Substitutions in an antibody against a ferredoxin

The target is a ferredoxin from candidate phyla bacteria, possibly one domain of the full protein.

Target sequence: MDTEKIKIGKLMIDRNLCIGAASCIAVAPSTFELDPDNKAVLRRKAMPPTSDATARADLEDQGVDDEMLLLAAKSCPTQAIIVYDEEGKQIYP

Starting antibody Fv, numbered sequentially along each chain: VH: QVQLVQSGGGLVKPGGSLRLSCAASGFTISKKSMSWIRQAPGKGLEWVSDISKYGGKKEYADFVKGRLTISRDNVKNSMYLHMNSLRVEDTAVYYCARLTENDNVWGQGTLVTVSA VL: EIVMTQSPGTLSLSPGETATLSCRASQMLYGLNLAWYQQRRGQAPRLLIYGASSRATDTPDRFRGSGSGTDFILTISRLEPEDFAVYYCQYSKRYSETFGQGTKLEIK

Backbone model:
């Protein structure tokens, strides 16, 4: 079996690029939130939110799939959300 | 011990063909994308090709498109580079590699020499 | 197309000194998939640094990577004889790999 469907391995947020547009939160509110500095951060299962690289399995998603997470990243006007596949290879931007 | 063992290089005339082989031991390639990288004598590293874990996606550098074909046989735990219409500028040491973010495995390199 | 340019081309130093190797991208790199490799004569490349600044397994702590955006640095403190080799930076994205042209670190 060979699948061409993208599977996300981890996400990261570049705080220097983030301007607080909140578009990612609008698309995937289970996974993204704004921190006190008005920067998007990744919500994690049983851990504080972070901008650091976070494994897909550790993200709060409440059933949000990888296509929706990728859409959230693409909605960011400054491309601050970095998407990686299961092998750590950068998919987006 | 994790390793990639290469074979299949040699001397060939321009326009000729070769098949390079890369066999893995100590890990299975079936869940890993794999790469070929080359290095001309005295020159730097140059990416040649990638193949996805099941072989459904294959990518090539522009300078080799249409002449080189990457393939894999997950049952034999091996990867191949099929080389056709070889040119003198294809002379290089060819490395197979598993290039993950934090853990790489490189083969020992296979010399391909293309000369008249 | 992203081009990775390394400088200097050759760096001549003595053991015990500190080497500073530069890698510059032709355009801003998103994410941190910047790696450094060591290649000793006659050997395959060896991963030293991934994610711009994280040491790979068995990389001595005298190797330090830094930088972001377009400018990246590999610093090698207290040079040992085995450190005299060629170093490559690499930017990796799915479906493409880009190497710099290399910096040769040679003994003075």
């Amino acid at each position: 079996m060979d699948t061409e469907k993208i599977k996300i391995g981890k996400l990261m947020i570049d705080r220097n690029l983030c301007i607080g547009a909140a578009s990612c939160i609008a698309v995937a509110p289970s996974t993204f939130e704004l921190d006190p500095d008005n920067k998007a951060v990744l919500r994690r299962k049983a851990m504080p939110p972070t901008s650091d690289a976070t494994a897909r399995a550790d993200l709060e998603d409440q059933g949000v799939d990888d296509e929706m997470l990728l859409l959230a990243a693409k909605s960011c006007p400054t491309q601050a959300i970095i998407v990686y596949d299961e092998e750590g290879k950068q998919i987006y931007p | 011990q994790v390793q990639l063992v290469q074979s299949g290089g040699g001397l060939v005339k321009p326009g000729g063909s070769l098949r390079l082989s890369c066999a893995a031991s100590g890990f299975t390639i079936s869940k890993k994308s794999m790469s070929w990288i080359r290095q001309a004598p005295g020159k730097g590293l140059e990416w040649v090709s990638d193949i996805s874990k099941y072989g459904g996606k294959k990518e090539y550098a522009d300078f080799v498109k249409g002449r080189l074909t990457i393939s894999r046989d997950n049952v034999k735990n091996s990867m191949y580079l099929h080389m056709n219409s070889l040119r003198v500028e294809d002379t290089a040491v060819y490395y197979c590699a598993r290039l993950t973010e934090n853990d790489n495995v490189w083969g020992q390199g296979t010399l391909v020499t293309v000369s008249a | 197309e992203i081009v990775m340019t390394q400088s200097p081309g050759t760096l001549s130093l003595s053991p015990g000194e500190t080497a500073t190797l530069s890698c510059r991208a032709s355009q801003m790199l998103y994410g941190l998939n910047l790696a450094w490799y060591q290649q000793r004569r006659g050997q395959a490349p060896r991963l030293l640094i991934y994610g711009a600044s994280s040491r790979a397994t068995d990389t001595p702590d005298r190797f330090r990577g830094s930088g972001s955006g377009t400018d990246f640095i590999l610093t090698i403190s207290r040079l040992e004889p085995e450190d005299f080799a060629v170093y490559y930076c690499q930017y990796s994205k799915r479906y493409s790999e880009t190497f710099g042209q290399g910096t040769k670190l040679e003994i003075k």

All structures and binding outcomes here are a model's predictions, and none has been measured.

1. Q: What does heavy-chain K57->R do? A: It ranks about level with the starting design, which remains the current lead. In CDR-H2, the lysine only grazes the target's D2 and E4, and the arginine grazes D2 alone. Both are positive, and neither forms a salt bridge with these acidic loop residues.

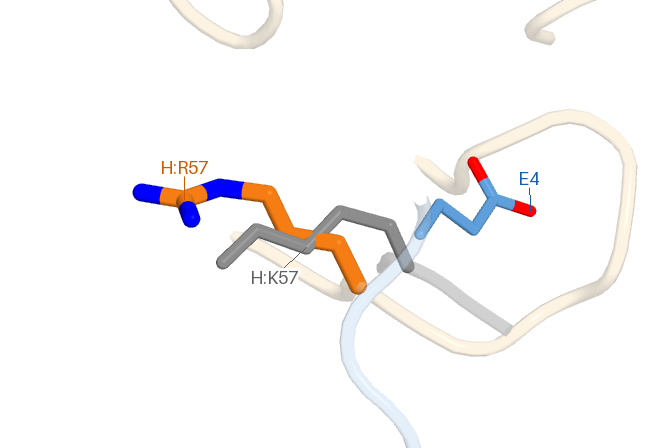
Heavy-chain K57->R beside the target's E4, with the old side chain in gray, the new one in orange and the target in blue. These views use one predicted model apiece and draw its polar contacts as dashes; a bond that most other predictions lack is treated as absent in the text.

2. Q: How does heavy-chain Y54->K/K57->R fare together with light-chain E97->Y? A: This design ranks better and becomes the current lead. In CDR-H2, Y54 lay against the target's M1 and D2, whereas K54 lies against E4 and makes a backbone hydrogen bond to it, as does heavy-chain G56. R57 stays marginal. In CDR-L3, Y97 replaces a salt bridge to the target's K89 with a hydrogen bond. Light-chain Y95 gains packing and a hydrogen bond with the target's D85, while light-chain R94 loses its salt bridge to D85 and K93 its hydrogen bond to the target's P93. Lysine plausibly suits the acidic N-terminal stretch, but no single substitution can be credited.

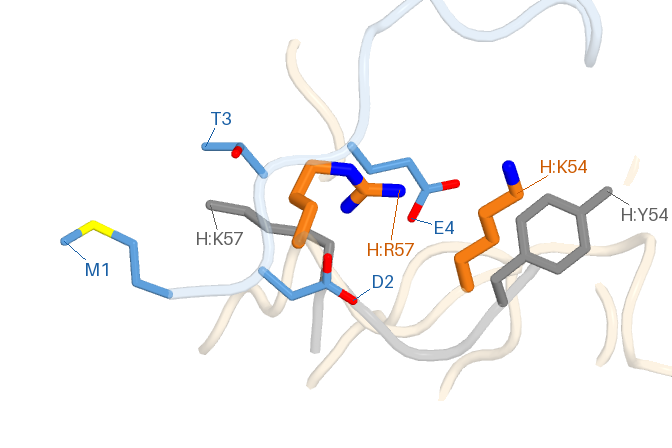
Heavy-chain Y54->K/K57->R with the target's M1, D2, T3 and E4.

3. Q: What comes of heavy-chain T100->R? A: The design is less likely to bind, by the model, and is set aside. This CDR-H3 threonine has no consistent contact, and arginine merely brushes the target's E87. Opposite charges yield no salt bridge here, and the contacts do not explain the decline.

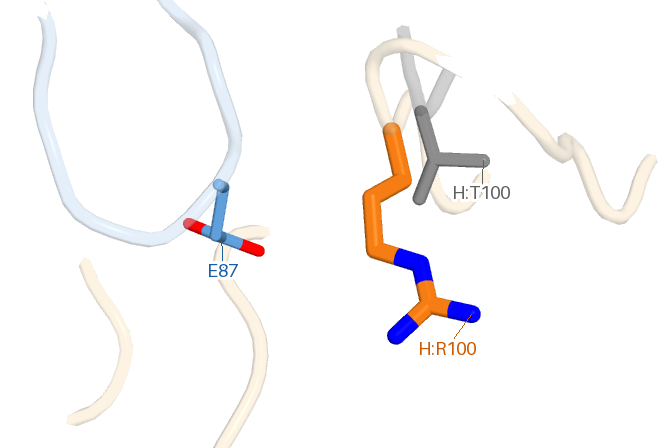
Heavy-chain T100->R near the target's E87.

4. Q: What happens with heavy-chain K32->H? A: The ranking is essentially unchanged, so the current lead stays. Either CDR-H1 side chain only skims the target's E87, suggesting that the lysine's charge matters little. Neighbouring heavy-chain S33 gains a hydrogen bond to the target's K89, without evident benefit.

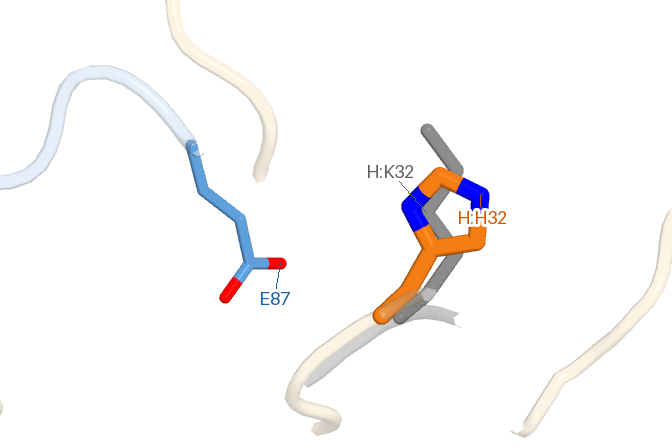
Heavy-chain K32->H near the target's E87.

5. Q: Where do heavy-chain G56->T/L99->V and light-chain Y95->E leave the design? A: It ranks worse than the current lead. T56 still hydrogen-bonds to the target's E4, and V99 in CDR-H3 gives up only a faint touch on K89. The larger change is in CDR-L3, where Y95 rested on the target's I6, D85, K89 and I91 and hydrogen-bonded to D85. Glutamate keeps none of this, and would be a poor partner for isoleucines and an aspartate. That loss may outweigh a few contacts gained elsewhere, though it is not tested alone.

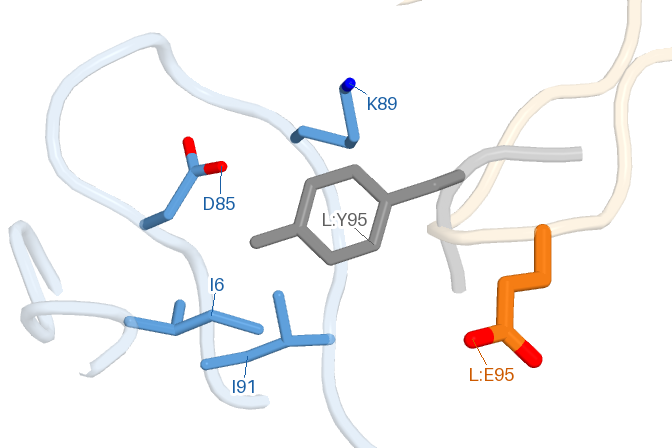
Light-chain Y95->E with the target's I6, D85, K89 and I91.

6. Q: What about heavy-chain K54->Y with light-chain Y95->F? A: By the model, binding becomes less likely. The restored Y54 keeps lysine's contacts with the target's E4, but heavy-chain G56 loses its hydrogen bond there. F95 has no lasting contact, although it lacks only tyrosine's hydroxyl, which hints that the bond to the target's D85 helps seat the ring. Light-chain R94 regains its salt bridge to D85, yet the pair is not kept. Either substitution could be responsible.

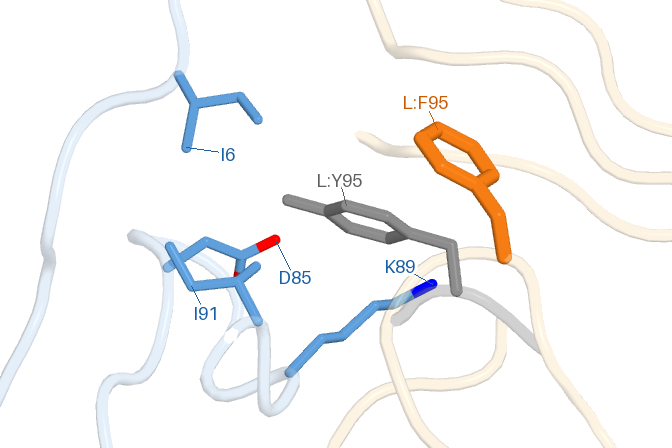
Light-chain Y95->F with the target's I6, D85, K89 and I91.

7. Q: How does heavy-chain K54->W compare? A: It ranks below the current lead. Tryptophan retains the packing and backbone hydrogen bond with the target's E4, but heavy-chain G56 again loses its bond to E4, and light-chain M28 leaves the target's L17. A bulky, uncharged ring seems to suit this acidic spot less well than lysine.

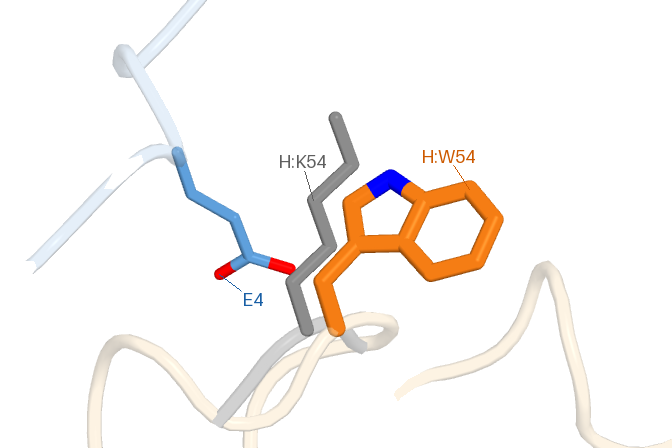
Heavy-chain K54->W beside the target's E4.

8. Q: What follows from light-chain Y95->N/Y97->W? A: A worse ranking, and neither is carried forward. The short asparagine loses all of Y95's contacts with the target's I6, D85, K89 and I91. Tryptophan, lacking a hydroxyl to accept a hydrogen bond, only brushes K89. New bonds from heavy-chain R57 and light-chain K93 to the target's backbone apparently do not compensate for the two tyrosines.

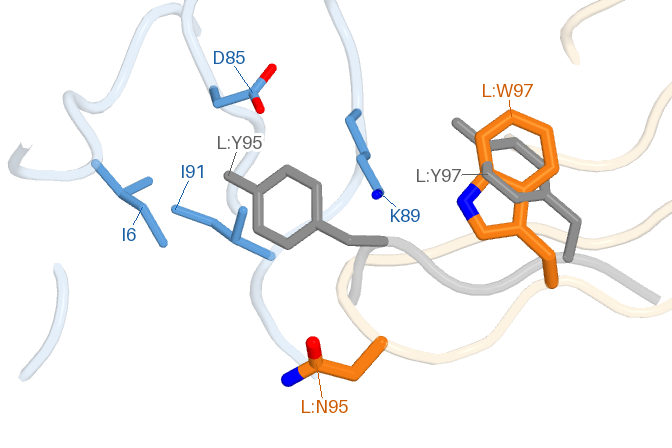
Light-chain Y95->N/Y97->W with the target's I6, D85, K89 and I91.

9. Q: What is the effect of heavy-chain E101->Y? A: The design is far less likely to bind, by the model. This CDR-H3 glutamate forms a salt bridge with K10 on a target strand. Tyrosine instead leans on K10 and G88 and makes a backbone hydrogen bond with the target's E87. Heavy-chain G56 also loses its bond to E4, and light-chain Y95 its packing on D85. Added packing appears to be a poor substitute for the charge pair.

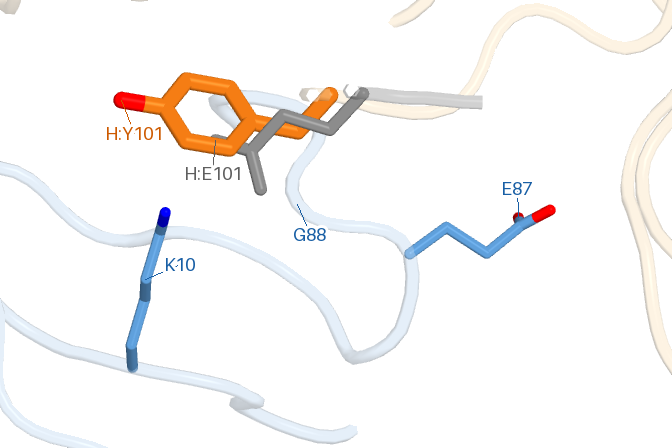
Heavy-chain E101->Y with the target's K10, E87 and G88.

10. Q: What does light-chain L29->G bring? A: It ranks better and takes over as the current lead. Neither residue has a steady hold on the target, so the effect is probably indirect, with flexible glycine letting CDR-L1 settle differently. Light-chain M28 and Y30 leave the target's L17, and Y30 exchanges its hydrogen bond to Q79 for one to D14 while packing on M12. Heavy-chain E101 also gains a backbone hydrogen bond with the target's E87.

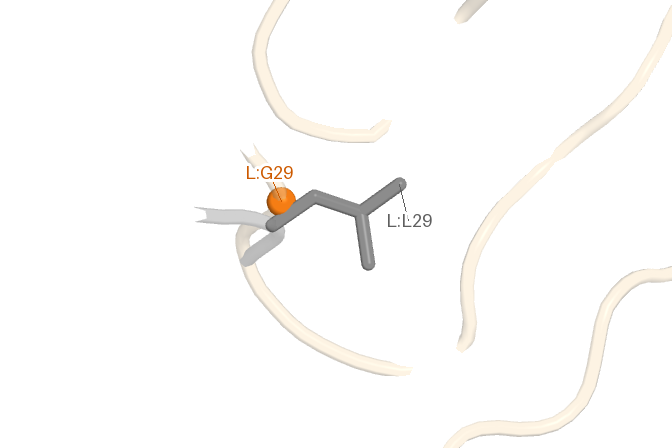
Light-chain L29->G, with the old binder laid onto the new pose and no target residue close enough to be drawn.

11. Q: How does light-chain G31->P/S96->E turn out? A: The model makes it more likely to bind, and it becomes the current lead. Neither position has a stable target contact before or after, so contacts do not explain the gain. Proline may stiffen CDR-L1, and glutamate in CDR-L3 may favor the nearby positive charge of the target's K89, but both ideas are conjecture.

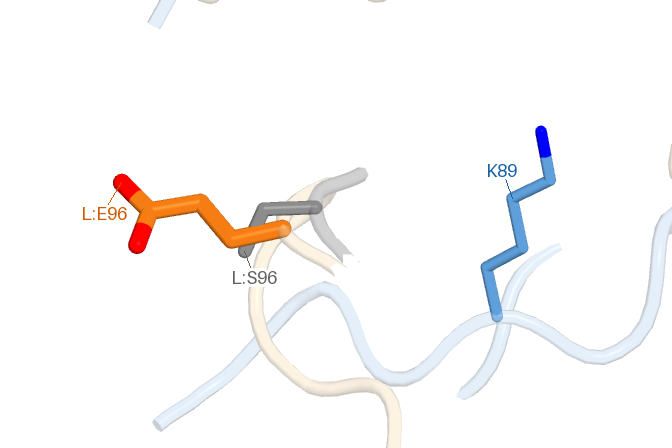
Light-chain S96->E with the target's K89.

12. Q: What results from heavy-chain D50->Q/E101->S plus light-chain Y97->L? A: The combination ranks worse. Q50 in CDR-H2 still touches the target's K89 but lacks aspartate's salt bridge. S101 keeps the contacts with the target's E87 and G88 but loses the salt bridge to K10, and L97 drops the hydrogen bond to K89. Both target lysines lose polar partners, a likely cause that cannot be divided among the substitutions.

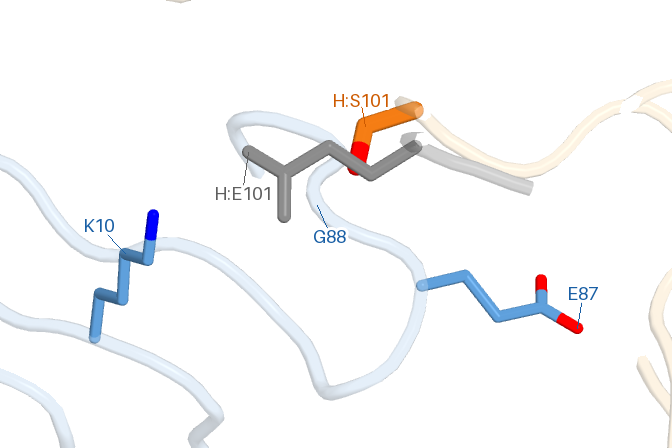
Heavy-chain E101->S with the target's K10, E87 and G88.

13. Q: How does the design respond to heavy-chain R57->Q with light-chain Y30->G? A: It ranks far worse. Position 57 stays peripheral, brushing the target's E4 instead of D2. Y30 covered the target's M12, D14 and I82 and hydrogen-bonded to D14, while glycine offers just a backbone bond to Q90. Among other shifts, light-chain P31 moves onto M12 and N33 loses its hydrogen bond to the target's Y84. The missing ring is the likelier cause, though it is not isolated here.

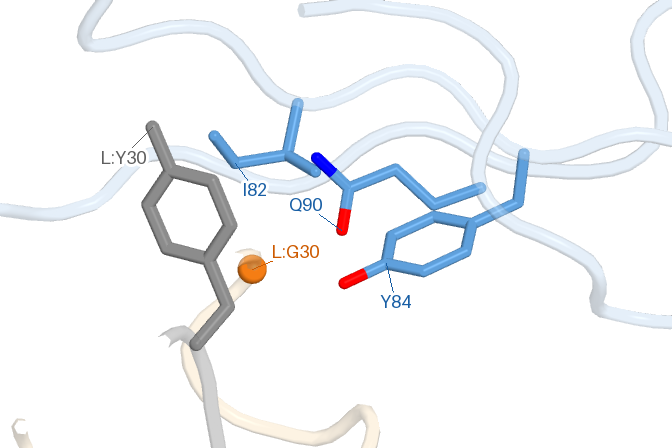
Light-chain Y30->G with the target's I82, Y84 and Q90, the old binder laid onto the new pose.

14. Q: And light-chain Y30->N on its own? A: Binding is less likely, by the model, than for the current lead. Asparagine hydrogen-bonds to the target's Y84 but gives up the contacts with M12, D14 and I82. The site seems to favor a large ring that covers hydrophobic strand residues while its hydroxyl reaches D14.

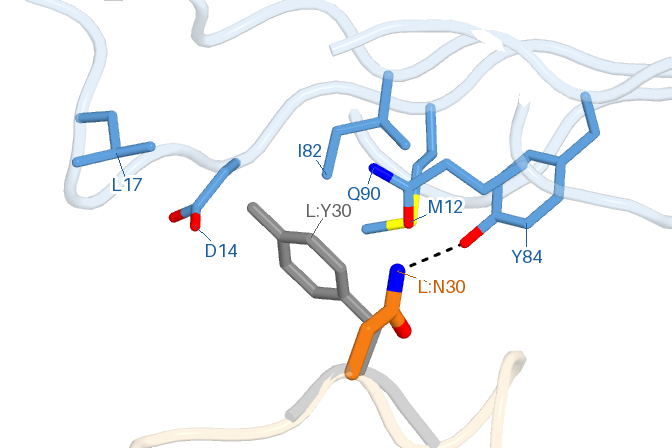
Light-chain Y30->N with the target's M12, D14, L17, I82, Y84 and Q90.

15. Q: What do heavy-chain K54->R and light-chain N33->V do together? A: They rank far below the current lead. R54 preserves both the charge and the contacts with the target's E4. In CDR-L1, valine lies against the target's Y84 and Q90 but cannot make asparagine's hydrogen bonds to them. Heavy-chain R57 also ends up near the target's K89, a like charge. The lost hydrogen bonds are a plausible cause, but the substitutions are not separated.

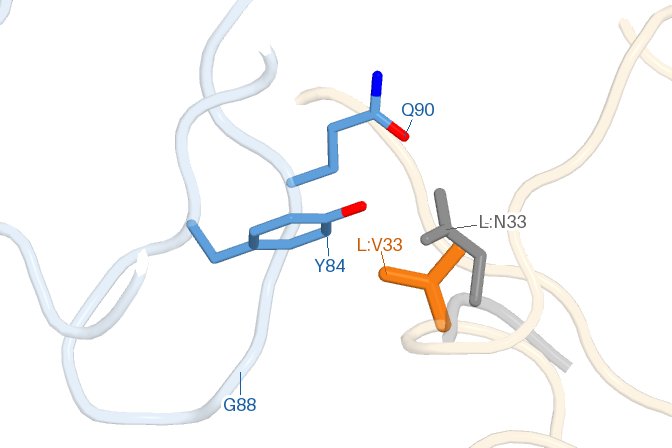
Light-chain N33->V with the target's Y84, G88 and Q90.

16. Q: What is the outcome of heavy-chain K53->G with light-chain L32->I/Y97->W? A: The design ranks worse, and the current lead stands. K53 in CDR-H2 only grazed the target's E4 and E86, and glycine makes a backbone hydrogen bond to E4. I32 in CDR-L1 keeps leucine's packing on the target's M12 and Y84 and adds K10. W97 rests against K89 without tyrosine's hydrogen bond. That loss, or removing a positive charge near two glutamates, may outweigh the added contacts.

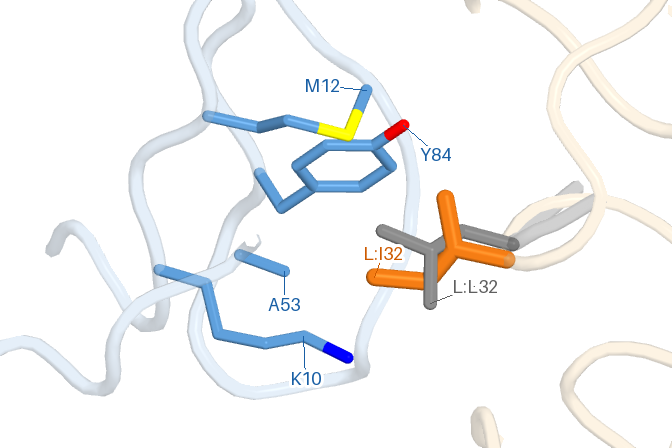
Light-chain L32->I with the target's K10, M12, A53 and Y84.

The best design overall comes from trial 11 and carries heavy-chain Y54->K/K57->R and light-chain L29->G/G31->P/S96->E/E97->Y. It ranks far better than the start, with a confidently predicted interface.

Final sequence: VH: QVQLVQSGGGLVKPGGSLRLSCAASGFTISKKSMSWIRQAPGKGLEWVSDISKKGGRKEYADFVKGRLTISRDNVKNSMYLHMNSLRVEDTAVYYCARLTENDNVWGQGTLVTVSA VL: EIVMTQSPGTLSLSPGETATLSCRASQMGYPLNLAWYQQRRGQAPRLLIYGASSRATDTPDRFRGSGSGTDFILTISRLEPEDFAVYYCQYSKRYEYTFGQGTKLEIK

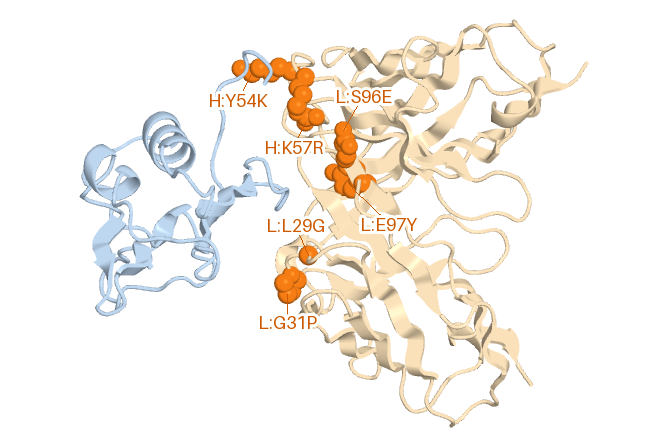
The final complex, with the target in pale blue, the binder in pale orange and side chains that differ from the start as orange spheres.

Q: What does this target want from a binder? A: The predictions favor polar partners for its lysines: acidic heavy-chain E101 for K10, and acidic heavy-chain D50 with the hydroxyl of light-chain Y97 for K89. On the target's strands they favor light-chain Y30 over M12 and I82, reaching loop residue D14, hydrophobic L32 against M12 and Y84, and the amide of N33 bonding to Y84 and Q90. Glycine at light-chain 29 appears to help position this loop. The target's E4 is held by heavy-chain S52 and the backbone of residues 54 to 56, with lysine preferred to tryptophan at 54. Heavy-chain S33, T100 and E101 meet the target's E87, while light-chain R94 and Y95 meet its Q90, I91 and P93.

The predictions argue against shrinking light-chain Y30, trading salt bridges or hydrogen bonds for packing alone, and placing arginine at heavy-chain 100. Replacing light-chain Y95, Y97 or N33 also looks unfavorable, although those replacements always come with other substitutions.